The target is a fibronectin type-III domain-containing protein from Dictyobacter, possibly a single domain of it, with the sequence: MVTSSHNEPGAGHNATLAGLRAKIYTTPTVHHNGVEGWTTYWQLSWEPIPAASRYLVYYATAEGVSATPHPTSEPQWRLSIATGIGSCETDRIEQEDYLLAAQLQVIIAAQFADGSLGTPSAPIAVGMILT

The starting binder is a nanobody (VHH) of 122 residues: QVQLQESGGGSVQPGGSLTLSCAASGYNFEEQNFGWFRQAPGKENEGVAAISFIGRSRTYADSVKGRFTISRDNAKDTVYLRMNSLKPEDTAIYYCASIPAVNSEDFDVEYWGQGTQVTVSS

A model of the two together, with the target as the first chain:
Amino acid sequence: MVTSSHNEPGAGHNATLAGLRAKIYTTPTVHHNGVEGWTTYWQLSWEPIPAASRYLVYYATAEGVSATPHPTSEPQWRLSIATGIGSCETDRIEQEDYLLAAQLQVIIAAQFADGSLGTPSAPIAVGMILT
Amino acid sequence: QVQLQESGGGSVQPGGSLTLSCAASGYNFEEQNFGWFRQAPGKENEGVAAISFIGRSRTYADSVKGRFTISRDNAKDTVYLRMNSLKPEDTAIYYCASIPAVNSEDFDVEYWGQGTQVTVSS
């Protein structure tokens, strides 16, 4: 047994993400060619884990988990789940766009300074509202 | 390096059909939203259609609703624009663009193809 492995247990080292919240919102956008549009975002947030240096977000499907995660240094992450064209397009957000996003899931894990990972979250369906 | 290559343009009579393709390479196609845009001579750029990275959310300009269909095939890294019931006013250069879906340092920039000409005339 090697107690000096430097994967030392600490108060936050084995912590699972807590306080997960998710919301959907739409904001106007302007494309590089000057054409106006809109983007609907699904945004996750969670309680910071004090010892974490960053968080890794993995895509998950029934077929597996992505090999390359998306890092974020903030305890939040967002994903565009719909995008549209035209000006001031808030009234073009189709409710069905939100409901159809759910076949993709994400899993989030904290990463600590030594490169080790905390306990991954349960899968979270893209587009789900969590309050 | 991300690259977008449009194809499938050409000349067609009014009422005809064309399907445009946009082949993407160079990074995570599955994490991009895509749009089709067009510019006719002497006119401003116009958005035509957009599709979410999950392939379920589709939007269209009013001028093409019911006639055009955007789709994507993630296995082939390709986006399509099927254009039916074409009219002379659909004559334009059509551009494919990738629009970042993920808030990520690696993919925060739009990429645009070179365009493909569609001409609708008798």

The site centres on the target strand running from Trp77 to Gly84, flanked by Tyr59, His70 and Leu104 and by the stretch from His31 to Trp38. The nanobody meets it with all three complementarity-determining regions (CDRs) and part of its framework. Residues are numbered sequentially along each chain, without an antibody numbering scheme.

All structures and binding outcomes described here are computed predictions, and none has been measured. Each mutant is built on, and compared with, the best design up to that point, called the reference. Mutations always refer to the binder.

The first mutant, Ile99Tyr, replaces a CDR3 residue that packs against target His31. Our calculations indicate that it strongly favors complex formation, and it becomes the reference. Tyr99 keeps the His31 contact and also reaches target Thr83, packing against it and forming a hydrogen bond. The gain plausibly comes from a ring long enough to span both residues, tipped with a hydroxyl that isoleucine lacks.

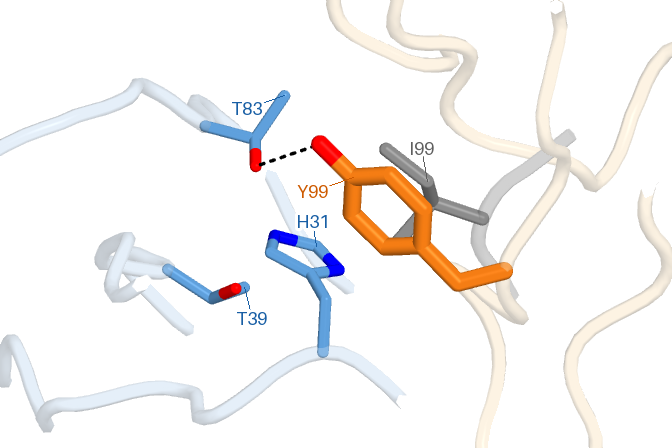
Ile99Tyr beside target His31, Thr39 and Thr83, with the old side chain gray, the new one orange and target residues blue. Each close-up shows one of several predicted models, with close polar atoms joined by dashes; the description keeps to bonds found in a majority of the models.

Arg56Thr/Thr59Tyr alters CDR2, where Arg56 has no persistent partner and Thr59 rests on target Trp38 and Gly84. Given these mutations, the model expects greatly diminished binding. It cannot place the mutant with confidence, so no new contacts can be described. A tyrosine may be too large to lie so close to the target backbone, although the mutations are not tested separately.

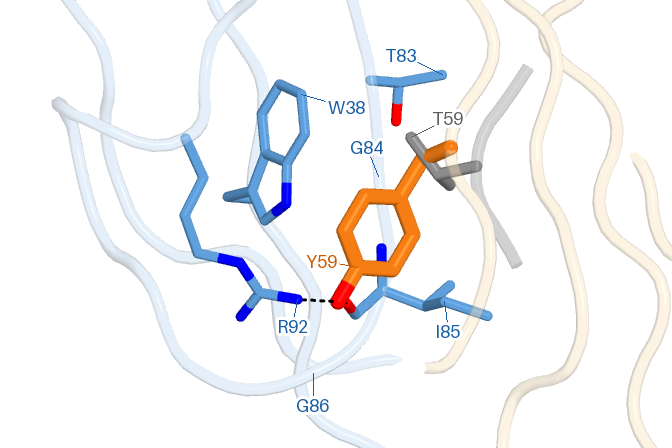
Thr59Tyr near target Trp38, Thr83 and Gly84.

Gly55Met adds a side chain at a CDR2 position that only grazes target Leu100. This variant is predicted to bind about as well as the reference and is not retained. The methionine finds no lasting partner, suggesting that there is room here but little to gain from hydrophobic bulk.

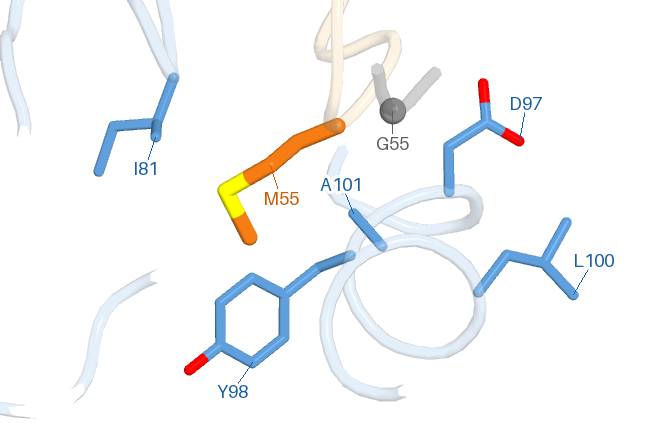
Gly55Met near target Asp97, Tyr98 and Leu100.

Tyr99Glu/Glu110Ser changes the CDR3 residues that share target His31. Tyr99 bridges it to Thr83, while Glu110 packs against target His31 and His32, hydrogen bonding to the former and to the backbone of the latter. Introduced into the reference, the pair produces a large loss in predicted binding. Glu99 hydrogen bonds to His31 and Thr83 but lacks the ring's packing, Ser110 makes no stable contact, and binder Ile54 leaves target Leu79 and Leu104. The new hydrogen bonding apparently cannot offset these losses.

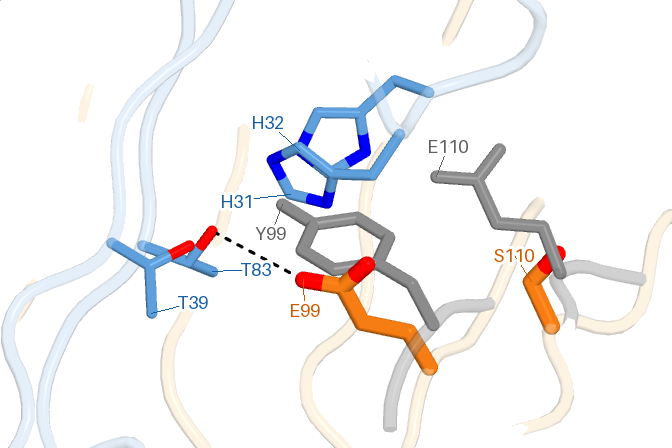
Tyr99Glu/Glu110Ser with target His31, His32 and Thr83.

Tyr99Glu/Ala101Ser pairs the same replacement of the bridging tyrosine with a change at CDR3 Ala101, whose backbone hydrogen bonds to that of target Ser80. In the model, this variant's engagement with the target fades sharply. Ser101 preserves the backbone bond, but Glu99 only brushes His31 and Thr83, and binder Ile54 loses target Leu79. Tyr99Glu is common to this mutant and the previous one, making it the likelier cause, though it is never isolated.

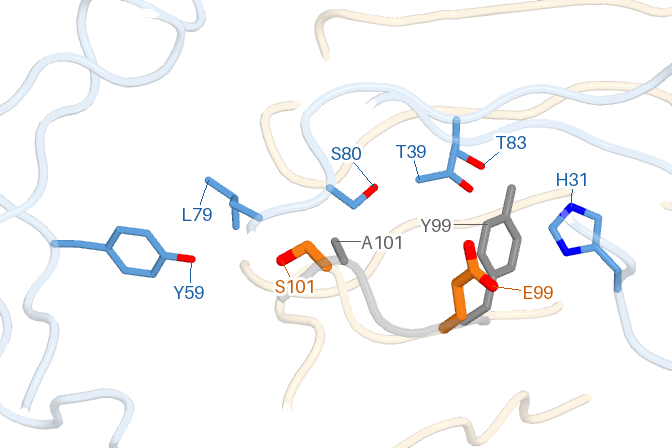
Tyr99Glu/Ala101Ser with target His31, Ser80 and Thr83.

Arg56Tyr puts an aromatic ring in place of the CDR2 arginine, which has no regular contact in this reference. Our calculations indicate that it is neutral toward complex formation, and the reference stands. Tyr56 packs against target Tyr98, while binder Ile54 loses its contact with target Leu79. The gain and the loss may simply cancel.

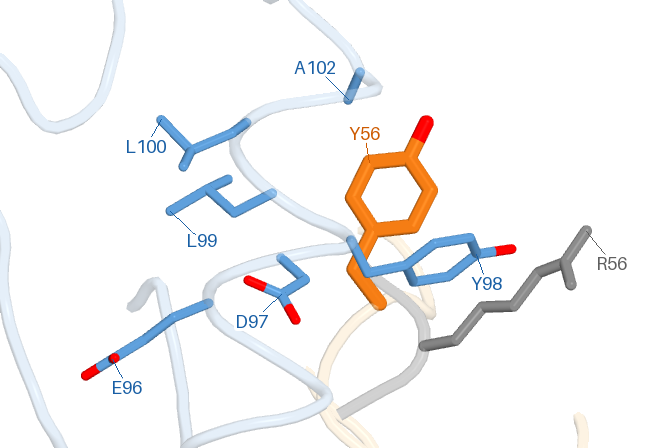
Arg56Tyr near target Asp97, Tyr98 and Leu99.

Asn33Leu concerns a CDR1 residue that hydrogen bonds to target Ser80 and packs against Thr83. With this mutation, the model expects much weaker binding and finds no reliable pose. Leucine is close to asparagine in size but cannot hydrogen bond through its side chain, which suggests that the amide's pairing with Ser80 matters.

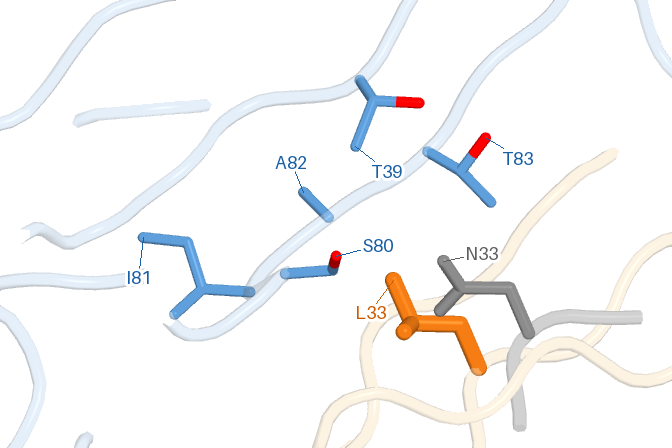
Asn33Leu beside target Ser80, Ala82 and Thr83.

Asn33Tyr replaces the same partner of target Ser80 and Thr83 with a larger side chain bearing a hydroxyl. The variant is predicted to be a far weaker binder than the reference, and its placement is also uncertain. The hydroxyl lies much farther from the backbone than the amide does, so the two substitutions together suggest a need for a side chain both short and polar.

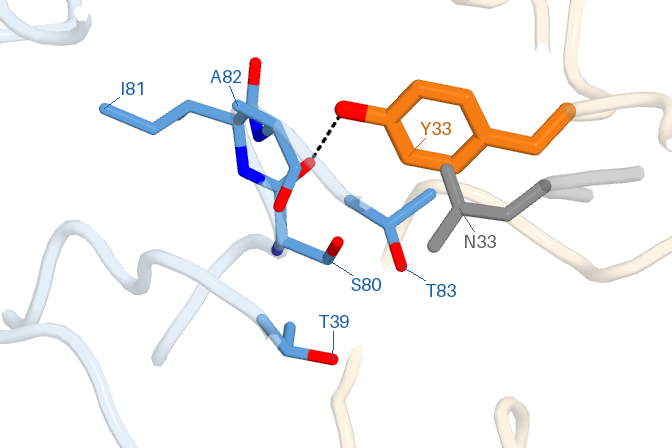
Asn33Tyr beside target Ser80, Ala82 and Thr83.

Ser57Arg lengthens a CDR2 residue that, in this reference, touches and hydrogen bonds to target Asp97. The mutation produces no net change in computed binding and is not carried forward. Arg57 packs against Asp97 and forms a salt bridge with it. Trading a hydrogen bond for an ion pair may yield little because the charged groups must shed water and the long side chain loses freedom.

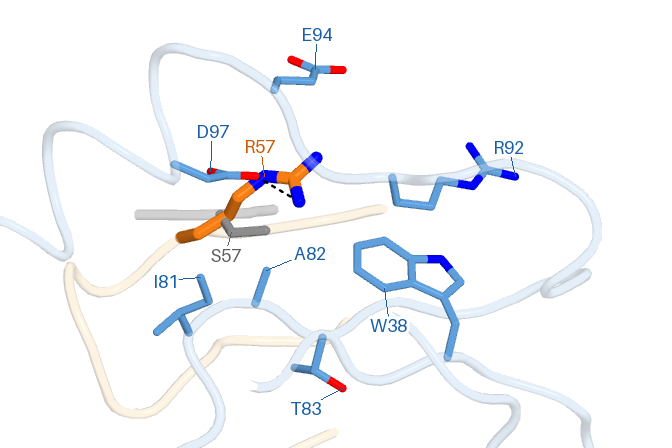
Ser57Arg with target Ala82, Glu94 and Asp97.

Ala101Gln enlarges the CDR3 residue whose backbone pairs with target Ser80. The variant's predicted engagement with the target weakens. Gln101 keeps the backbone bond and packs against target Leu79, but binder Ile54 loses Leu79 and Leu104, and binder Val102 loses target His70. The longer side chain seems to win its contact by displacing its neighbours.

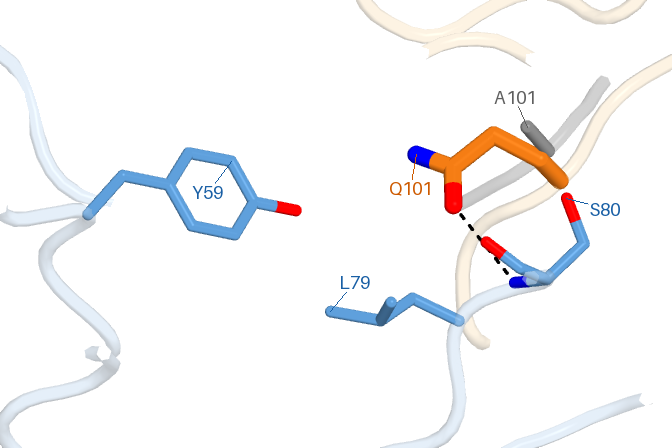
Ala101Gln with target Tyr59, Leu79 and Ser80.

Phe53Val/Ala101Gly shrinks both that residue and Phe53 of CDR2, which now only skims target Tyr59, Leu79 and Ser80. Our calculations indicate that the pair favors complex formation, and this mutant becomes the reference. Val53 packs against Leu79, Gly101 keeps the backbone bond to Ser80, and binder Asn103 gains a hydrogen bond to target Thr72. Less bulk may let the loops settle against the strand, though neither mutation can be credited alone.

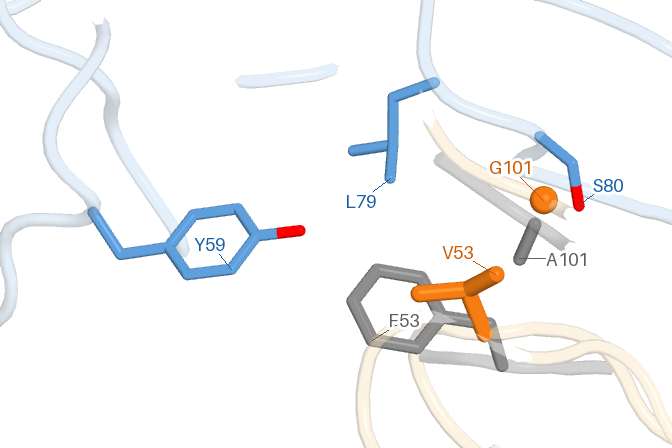
Phe53Val/Ala101Gly with target Tyr59, Leu79 and Ser80.

Gly101Lys places a long, charged side chain at the backbone contact with target Ser80. Given this mutation, the model expects severely diminished binding and offers no trustworthy pose. As with glutamine, crowding is a reasonable explanation, perhaps compounded by a charge beside hydrophobic target Leu79.

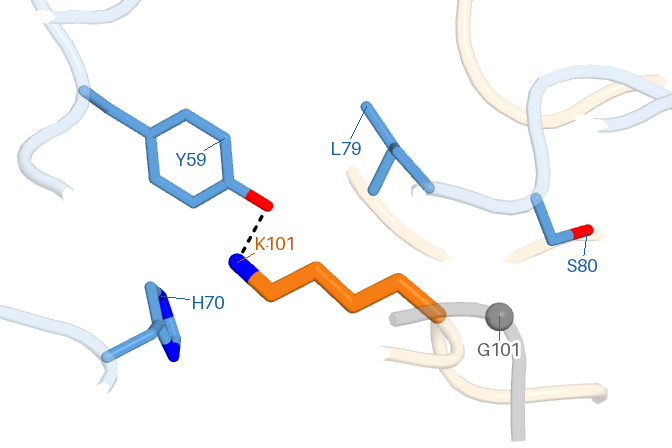
Gly101Lys near target Tyr59, His70, Leu79 and Ser80.

Ser57Val changes the CDR2 serine, which in the current reference lies against target Ala82. This variant is predicted to be a much weaker binder, with no dependable pose. Since arginine is tolerated in the earlier reference, size alone is an unlikely cause. Valine's branching next to the backbone, or its inability to hydrogen bond through the side chain, may be responsible.

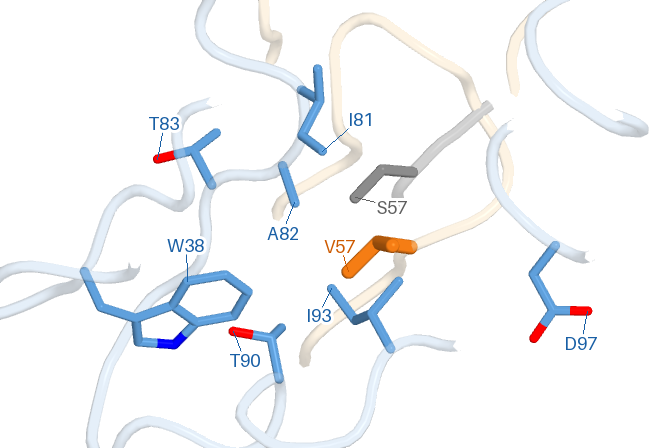
Ser57Val near target Trp38, Ala82 and Thr83.

Glu31Asp/Ile54Phe shortens a CDR1 residue that packs against and hydrogen bonds to target His70, and enlarges a CDR2 residue resting on target Ile81, Ala101 and Leu104. Introduced into the reference, the pair produces a gain in predicted binding and is carried forward. Asp31 keeps His70 and adds a hydrogen bond to target Tyr59, while Phe54 packs between Tyr59 and Leu104. Binder Trp112 gains target His32, although binder Asn103 and Asp108 lose hydrogen bonds to target Thr72 and His32, respectively. Engaging Tyr59 through both its hydroxyl and its ring could explain the gain, which cannot be divided between the mutations.

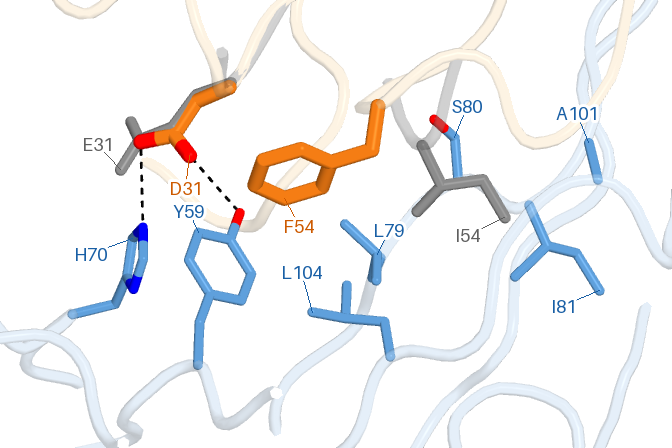
Glu31Asp/Ile54Phe with target Tyr59, His70 and Leu104.

Tyr99Gln/Val102Arg alters CDR3 at the bridge between target His31 and Thr83 and at the valine lying on target Trp77. The variant's engagement with the target is predicted to decline. Arg102 keeps Trp77 and adds packing and a hydrogen bond with target His70, but binder Asp31 stops packing on that histidine, and Gln99 makes only glancing contact with target His31, Thr39 and Thr83. The arginine's gains probably fail to make up for the missing ring.

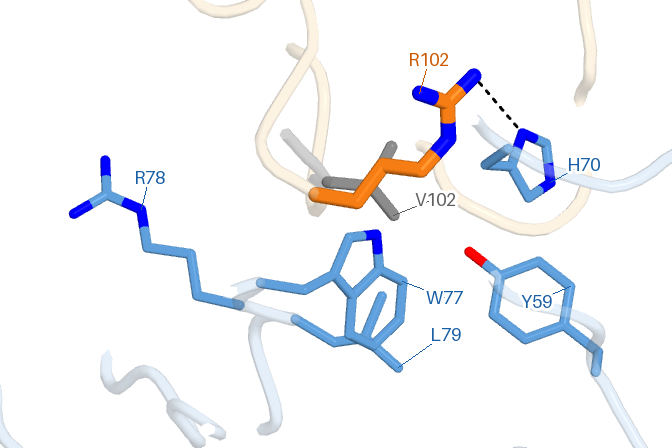
Val102Arg with target His70, Trp77 and Leu79.

Ser52Ala/Arg56Leu removes polar groups from CDR2. Ser52 packs against target Ala82, and Arg56 now touches target Val126 and hydrogen bonds to the backbone of target Ala102. Our calculations indicate no appreciable effect on complex formation, so the reference is kept. Ala52 retains Ala82, Leu56 packs against target Ile81 and Leu99, and binder Ala50 loses target Gly84. Position 56 appears able to exchange one set of partners for another at little cost.

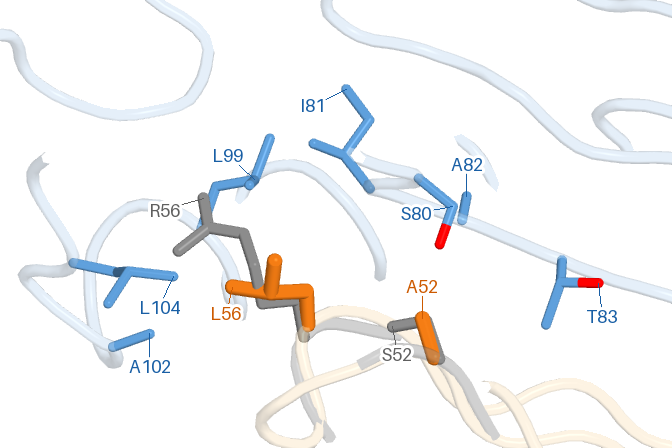
Ser52Ala/Arg56Leu with target Ile81, Ala82, Leu99 and Ala102.

Tyr99Lys/Gly101Tyr replaces both the CDR3 ring on target His31 and Thr83 and the glycine paired with target Ser80. For this combination, the model expects greatly reduced binding and cannot settle on a pose. Either mutation might suffice, since one removes the bridging ring and the other adds bulk where glutamine and lysine are already disfavored.

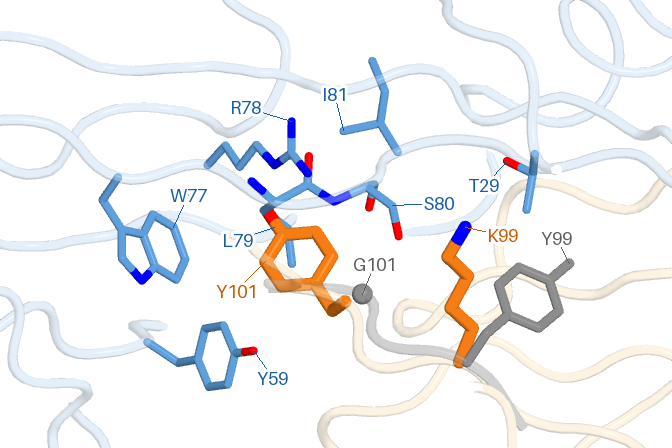
Tyr99Lys/Gly101Tyr laid onto the reference's pose, near target Thr29, Tyr59, Leu79 and Ser80.

Glu30Leu/Tyr99Leu puts leucine in place of a CDR1 residue that grazes target Tyr59 and of the tyrosine spanning target His31 and Thr83. The variant is predicted to bind far more weakly than the reference. Leu30 has no consistent partner, and Leu99 touches only His31. Binder Ser57 also loses a hydrogen bond to the Thr83 backbone, and binder Trp112 leaves target His32. Leu99 resembles the original isoleucine in missing Thr83, which probably explains much of the loss, although Glu30Leu may contribute.

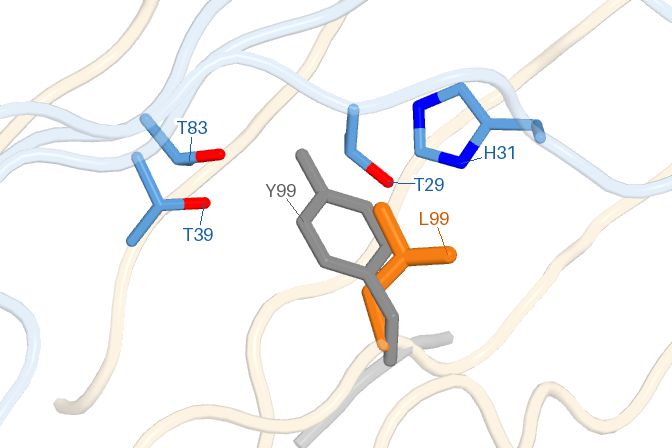
Tyr99Leu with target Thr29, His31, Thr39 and Thr83.

The best design overall is Glu31Asp/Phe53Val/Ile54Phe/Ile99Tyr/Ala101Gly, which has a confidently modelled interface and is predicted to bind far better than the starting nanobody. Its sequence is: QVQLQESGGGSVQPGGSLTLSCAASGYNFEDQNFGWFRQAPGKENEGVAAISVFGRSRTYADSVKGRFTISRDNAKDTVYLRMNSLKPEDTAIYYCASYPGVNSEDFDVEYWGQGTQVTVSS

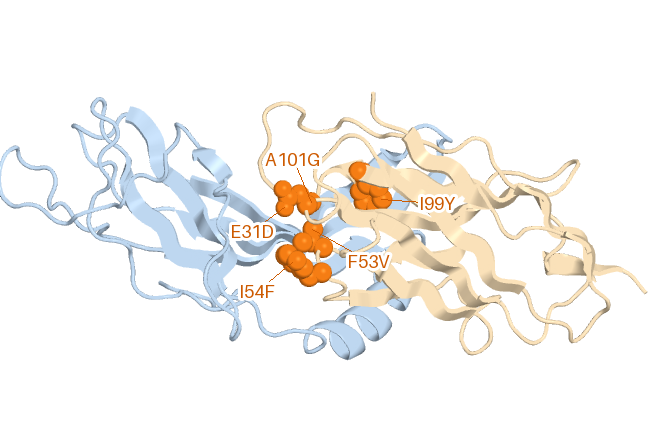
The final complex, with the target pale blue, the binder pale orange and the side chains that differ from the start shown as orange spheres.

Against this target, the predictions favor a binder that fits closely along the strand around Ser80 and Thr83. The clearest preferences are for tyrosine at binder position 99, bridging target His31 and Thr83, and a short polar side chain, asparagine, at 33 to meet target Ser80. Position 101 pairs with Ser80 through its backbone and is best kept small. Valine at 53 on target Leu79, phenylalanine at 54 between target Tyr59 and Leu104, and aspartate at 31 bonding to target Tyr59 and His70 are also favored, each on the evidence of a double mutant.

Binder Thr59 and Glu110 seem worth preserving for their contacts with the target's Thr83 backbone and His31 and His32, though neither is tested alone. Binder positions 55 and 56 tolerate the hydrophobic residues tried, and 57 tolerates arginine, all without predicted gain. The predictions argue against leucine or tyrosine at 33, valine at 57, long or bulky side chains at 101, and any combination tried that gives up the tyrosine at 99.